# Side-chain edits in a minibinder against a VRR-NUC domain protein

A helical phenylalanine, touched by several binder side chains at once, marked the binding site on the target, a VRR-NUC domain-containing protein from Pseudomonadota. The binder was a miniprotein of 86 residues. All structures and all changes in binding described here were computed, and none was checked by experiment.

Target sequence: MALSAEQIQYLNRHAPGEAVARVLSELLLNDRDLLGIDANERSITFRFAMYLQRRCADWTVDCEYNRDGTEPKRLGHLELYPDCEDDEAKTVFPDVIVHRRGTRQNHLVLEFKKSTSRVDRQIDLRKLRGYKQQLGYEHALFVEVGTEGRAIITALEWA

Starting binder sequence: SEARVRRAGEAAARRARARGVSADVFQFLYMITVNAGRAKGLSDEYLERLFERVARRIDELGVDNGKQLADLFYQVLDEVVAEANQ

Computed backbone of the complex, before any changes:
């Protein structure tokens, strides 16, 4: 129930990857019961964020926080739903961010999905690309968590 | 007011602590919930309502661990945001 060497090496391609790998390992070790009962994603992301904050003293870790300075964070609709006729920007709430509140110092953003989710993964990957391009996040990571019997990480993708 | 939000949060914290939920887990949940709620447009009145509801439900539901507390915080946050938008 640990990250593979390949997963750790993949995460380490980006500066925050070492901290993320340690936090995911901590999550898999300490919270396997949450993962085993298919807990909702927000409970999983809360635990991740708490562990991450302990390792990122110079940053603030927030969940579902959407301010870019004083304005809501918004992404163009076509980035999220390219087939849709409506192209209005949408307010977004990233699962987990590492930043300094009240600034545009946006270090890391993560989107989580359970492996049992039926939502198209490409929507999350488009959000992450939008966070980088439109909101200036330096690093953006997709994490898929296995909740089907064994606590494992089933996908990792830097955007 | 901010003082009322803090008082309601402290009351919820005492109830969670009495049931064995660690203080640092509660404090982190409190902090992220206040921040997310304000980002979603909640006034201090709605934040106070949020924590008063959490406090009551900790006892009603028998919340005694961090997972249950996190689930409750997020459930109540969603409820109060919906109420604020009516």
């Amino acid at each position: 129930m640990a990250l593979s060497a390949e997963q750790i090496q993949y995460l380490n391609r980006h500066a925050p990857g070492e901290a993320v790998a340690r936090v995911l390992s901590e999550l898999l070790l300490n919270d396997r019961d949450l993962l085993g009962i298919d807990a909702n994603e927000r409970s999983i992301t809360f635990r991740f964020a708490m562990y991450l904050q302990r390792r990122c003293a110079d940053w603030t870790v927030d969940c579902e926080y959407n301010r870019d300075g004083t304005e809501p964070k918004r992404l163009g609709h076509l980035e999220l739903y390219p087939d849709c006729e409506d192209d209005e920007a949408k307010t977004v709430f990233p699962d987990v961010i590492v930043h300094r509140r009240g600034t545009r110092q946006n270090h890391l953003v993560l989107e989580f999905k359970k492996s049992t989710s039926r939502v198209d993964r490409q929507i999350d990957l488009r959000k992450l690309r939008g966070y980088k391009q439109q909101l200036g996040y330096e690093h953006a990571l997709f994490v898929e968590v296995g909740t089907e019997g064994r606590a494992i990480i089933t996908a990792l993708e830097w955007a | 007011s901010e003082a009322r939000v803090r008082r309601a949060g402290e009351a919820a914290a005492r109830r969670a602590r009495a049931r064995g939920v660690s203080a640092d887990v509660f404090q982190f949940l409190y902090m992220i919930t206040v921040n997310a709620g304000r980002a979603k447009g909640l006034s201090d009145e709605y934040l106070e309502r949020l924590f008063e509801r959490v406090a009551r439900r900790i006892d009603e539901l028998g919340v005694d661990n961090g997972k249950q507390l996190a689930d409750l915080f997020y459930q109540v946050l969603d409820e109060v945001v919906a109420e604020a938008n009516q």

Two binder helices formed the starting interface. On helix 2, V25, F28 and L29 lay against that phenylalanine, target F46, while N35, A39 and K40 reached the target's loops. Helix 4 met F46 through A70 and also contacted target L34, I37, R42 and S43. Each variant was made from, and compared with, the best design up to that point, called the template.

## K40I

The K40I variant was expected to bind less avidly than the template. Binder K40, on helix 2, had formed a salt bridge with target E64 and rested against F93. Isoleucine lacks both the charge and the reach of lysine, which may explain the loss, although the variant could not be placed reliably on the target. K40 was retained.

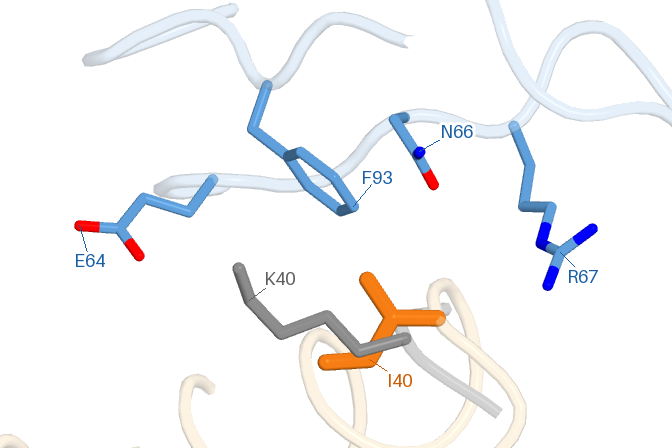
K40I overlaid on the template's pose, with the old side chain in gray, the new one in orange and target E64, N66, R67 and F93 in blue. The close-ups each come from a single predicted structure, whose polar contacts are dashed; the description keeps to bonds found in a majority of the models.

## A36K

The modelled interface after A36K was plausibly less stable, and the edit was dropped. Binder A36, on helix 2, had only grazed target C63 and E64. No dependable binding geometry emerged with lysine, perhaps because a long, charged side chain did not fit where a methyl group had been.

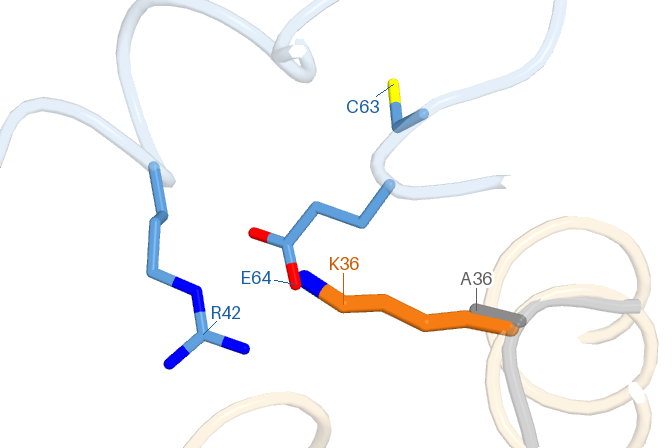
A36K overlaid on the template's pose, near target R42, C63 and E64.

## R38Q

Predicted binding under R38Q was preserved. Binder R38, on helix 2, had merely brushed target R67, and glutamine made no lasting contact, which suggested that the arginine contributed little. Binder K67 also lost its packing against target I37, at no evident cost. The template stayed as it was.

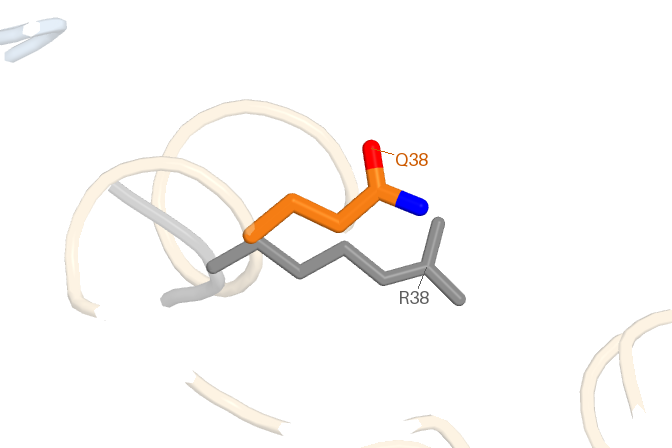
R38Q, with no target residue near enough to be drawn.

## L29W

The binder bearing L29W underperformed the template in the prediction and was set aside. Binder L29, on helix 2, had lain against target F46, whereas the tryptophan variant had no well-defined bound position. Aromatic rings often pair well, but the large indole probably needed more room than this spot offered.

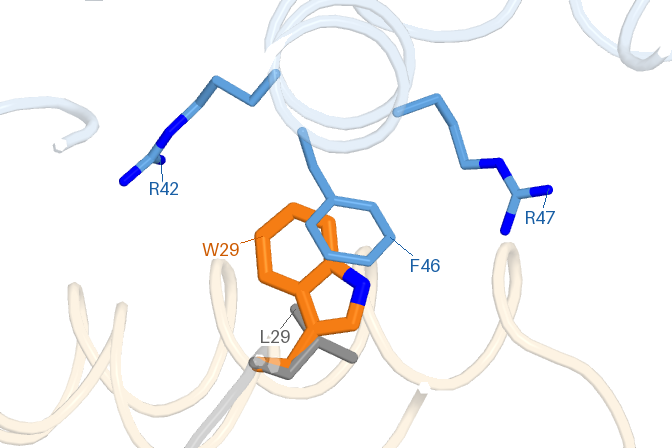
L29W overlaid on the template's pose, near target R42, F46 and R47.

## D78N

By the model's reckoning, the D78N variant was a weaker binder than the template. Binder D78, on helix 4, had formed a salt bridge with target R42, and with asparagine the arrangement of the complex became uncertain. Because asparagine keeps roughly the shape of aspartate but is neutral, the charge was probably what mattered. D78 stayed.

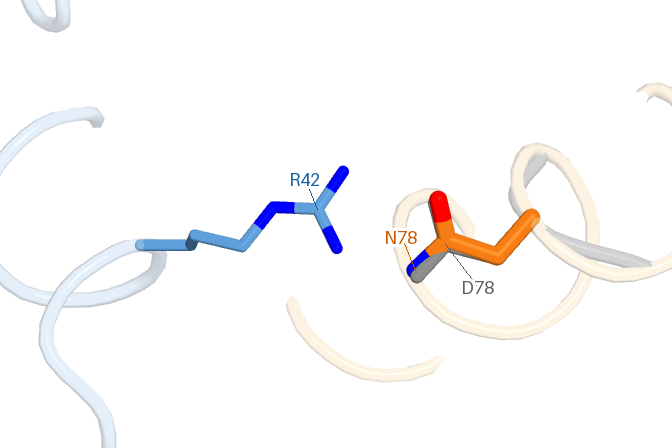
D78N overlaid on the template's pose, beside target R42.

## Y74K

The Y74K variant was predicted to hold the target less tightly than the template did, and was discarded. Binder Y74, on helix 4, had leaned on target R42, and an aromatic ring is a good partner for arginine. Lysine removed the ring and may have brought like charges together, though there was no trustworthy structure to show this.

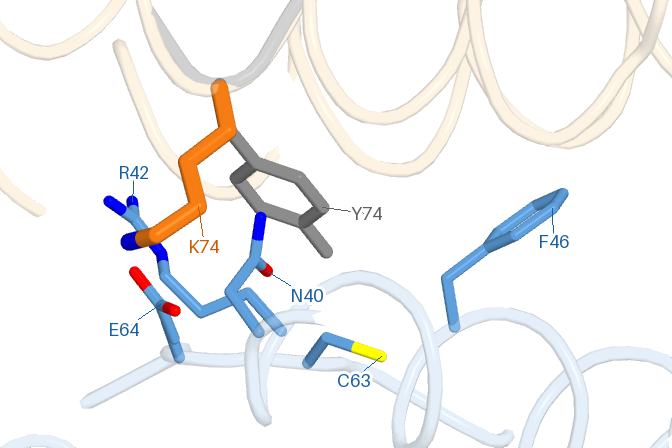
Y74K overlaid on the template's pose, near target N40, R42, F46, C63 and E64.

## Y74I

After Y74I, the computed interface was plausibly less stable, so tyrosine remained. This variant also lacked a reliable bound structure. Since isoleucine is uncharged, repulsion could not explain both results at binder position 74. The simpler inference was that both variants missed the broad ring lying against target R42.

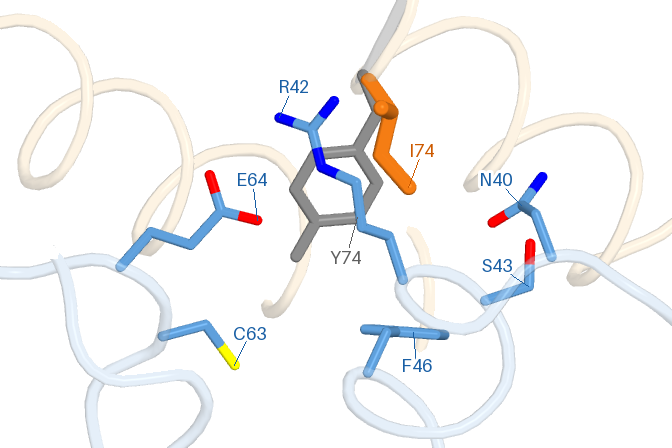
Y74I overlaid on the template's pose, near target residues including R42, S43 and F46.

## D71E

Binding under D71E was predicted to be about unchanged. Binder D71, on helix 4, had made a hydrogen bond to target S43, which the longer glutamate only skimmed. That bond therefore seemed dispensable, at least while the position stayed acidic. The edit was not carried forward.

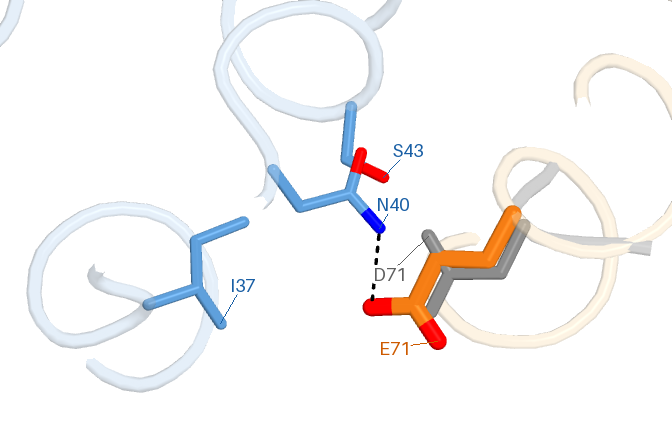
D71E beside target I37, N40 and S43.

## G66V

The binder bearing G66V outperformed the template in predicted binding. Binder G66, on helix 4, had no side chain to offer and made no persistent contact. Valine settled against target F46 and R47, probably burying more of the phenyl ring and of the arginine's nonpolar stem. This variant became the template.

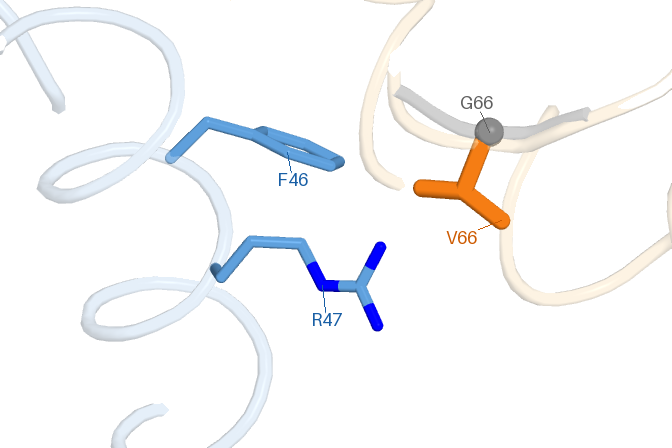
G66V beside target F46 and R47.

## M31R

By the model's reckoning, the M31R variant was a far stronger binder than the template. Binder M31, on helix 2, had not engaged the target consistently. Arginine made hydrogen bonds to target Q53 and to the backbone of V61, while binder N35 gained packing against target D62. Its length and multiple hydrogen-bond donors apparently let it link a target helix to the neighbouring strand. M31R joined G66V in the template.

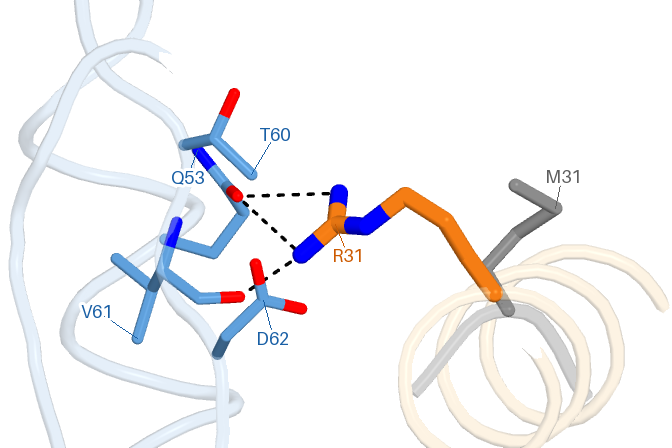
M31R beside target Q53, T60, V61 and D62.

## I32V

The I32V variant was expected to bind less avidly than the template. Binder I32, on helix 2, had fitted against target F46 and C63. Valine, one carbon smaller, made only glancing contact with these and with V61 and D62, so looser packing was the likely cost. I32 was kept.

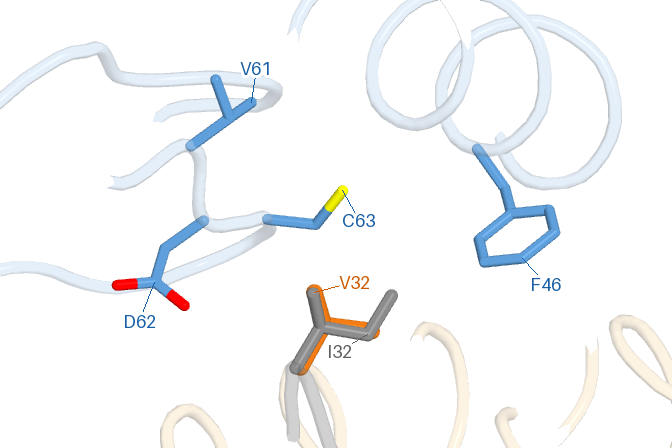
I32V beside target F46, V61, D62 and C63.

## L29G

The modelled interface after L29G was plausibly more stable. On helix 2, glycine gave up most of the leucine's contact with target F46, and binder A36 lost the packing it had by then against target E64. However, binder Y74 now reached F46, and binder K67 regained target I37.

Removing the leucine may have let helix 4 sit better on the target. That reading also fitted L29W, since glycine ranked above leucine and leucine, in the starting design, above tryptophan. L29G entered the template.

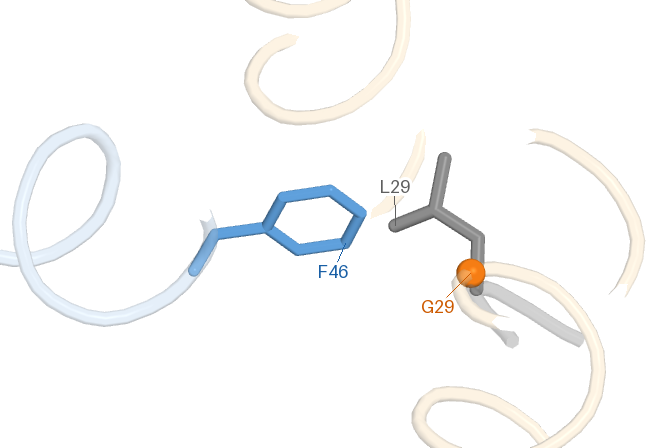
L29G beside target F46.

## D71E on the L29G/M31R/G66V template

Computed binding under D71E was again preserved. Binder position 71 exchanged its hydrogen bond to target S43 for faint contact with N40 and S43. The same result on two templates suggested that either acidic side chain would serve. The template kept D71.

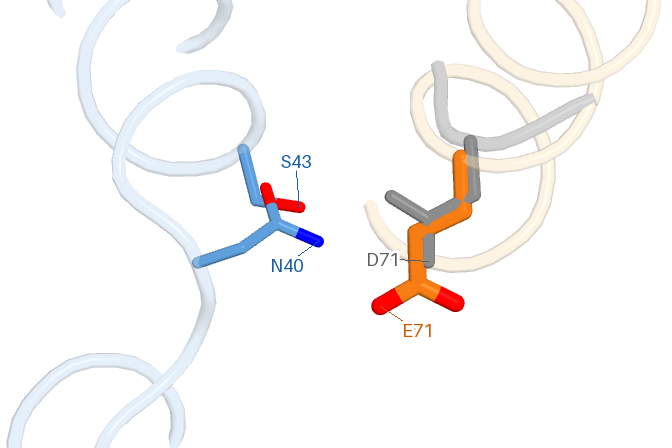
D71E beside target N40 and S43.

## V25D

The binder bearing V25D fell short of the template in the prediction and was not kept. Binder V25, on helix 2, had rested on target M50. Aspartate instead formed a salt bridge with target R54, but neighbouring binder D24 lost its own bridge to that arginine, and binder K67 lost its packing with target I37. The edit thus seemed to swap one salt bridge for another while sacrificing nonpolar contact.

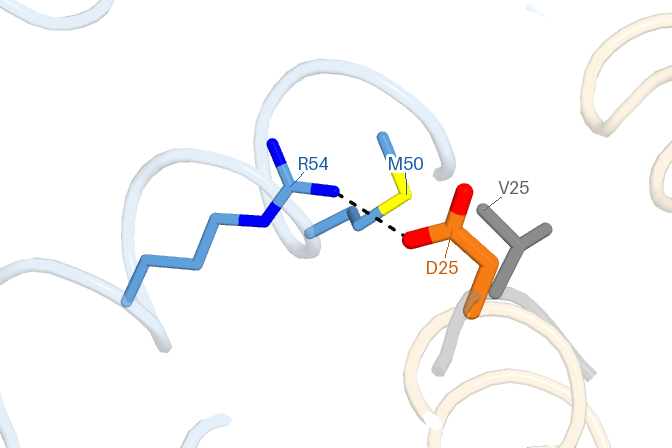
V25D beside target M50 and R54.

## V25F

The model rated the V25F variant a far weaker binder than the template. Phenylalanine contacted both target F46 and M50, where valine had rested on M50 alone. Meanwhile, binder V66 lost its packing with F46, and binder D24 its salt bridge with target R54. The bulky ring probably gained its contacts by displacing more useful ones. V25 was retained.

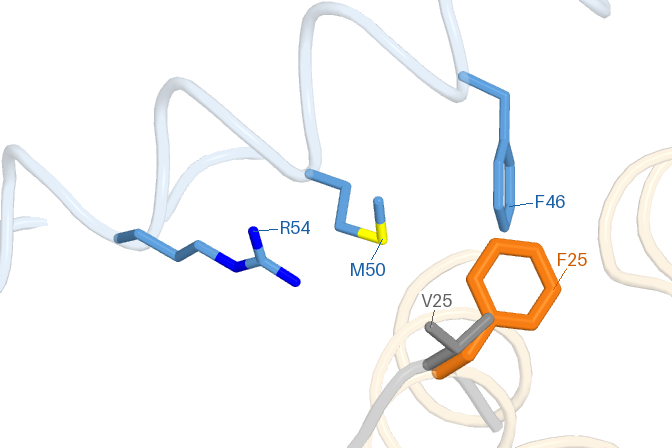
V25F beside target F46, M50 and R54.

## The highest-ranked design

The best design carried L29G/M31R/G66V. It was predicted to bind far better than the starting binder, and its interface was modelled with confidence.

Final binder sequence: SEARVRRAGEAAARRARARGVSADVFQFGYRITVNAGRAKGLSDEYLERLFERVARRIDELGVDNVKQLADLFYQVLDEVVAEANQ

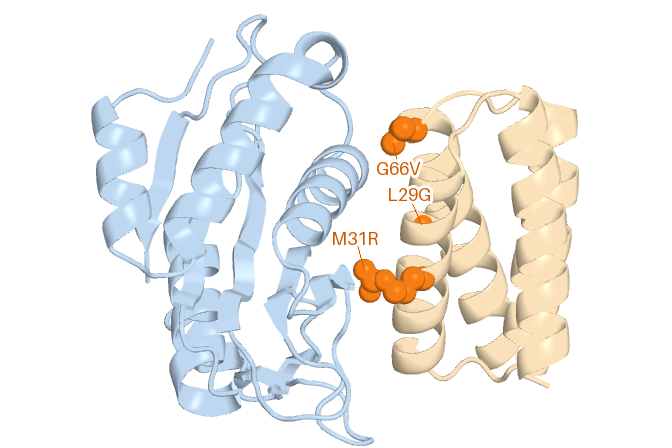
The whole final complex, with the target in pale blue, the binder in pale orange and the side chains that differ from the start as orange spheres.

## What the predictions favored against this target

The predictions favored close but uncrowded nonpolar packing around target F46, supplied by binder F28, V66, A70 and Y74, although F28 and A70 were never varied. Size mattered in both directions. Binder position 66 did better with valine than glycine, position 32 with isoleucine than valine, and position 29 with no side chain at all. At position 25, a compact valine covered target M50 and left binder D24 paired with target R54.

Among polar contacts, the largest predicted gain came from arginine at binder position 31. In the final model it bonded to target Q53 and the V61 backbone and formed a salt bridge with D62, despite lying near the like charge of R101. Target R42 was best served by an aromatic ring at binder position 74 and a negative charge at 78. Lysine was preferred to isoleucine at binder position 40, though the final model showed only its packing against target F93, without the E64 salt bridge. Binder positions 38 and 71 tolerated glutamine and glutamate, respectively.

The predictions argued against large aromatics at binder positions 25 and 29, an aspartate at 25, a lysine at 36, and any loss of the ring or the charge that faced target R42.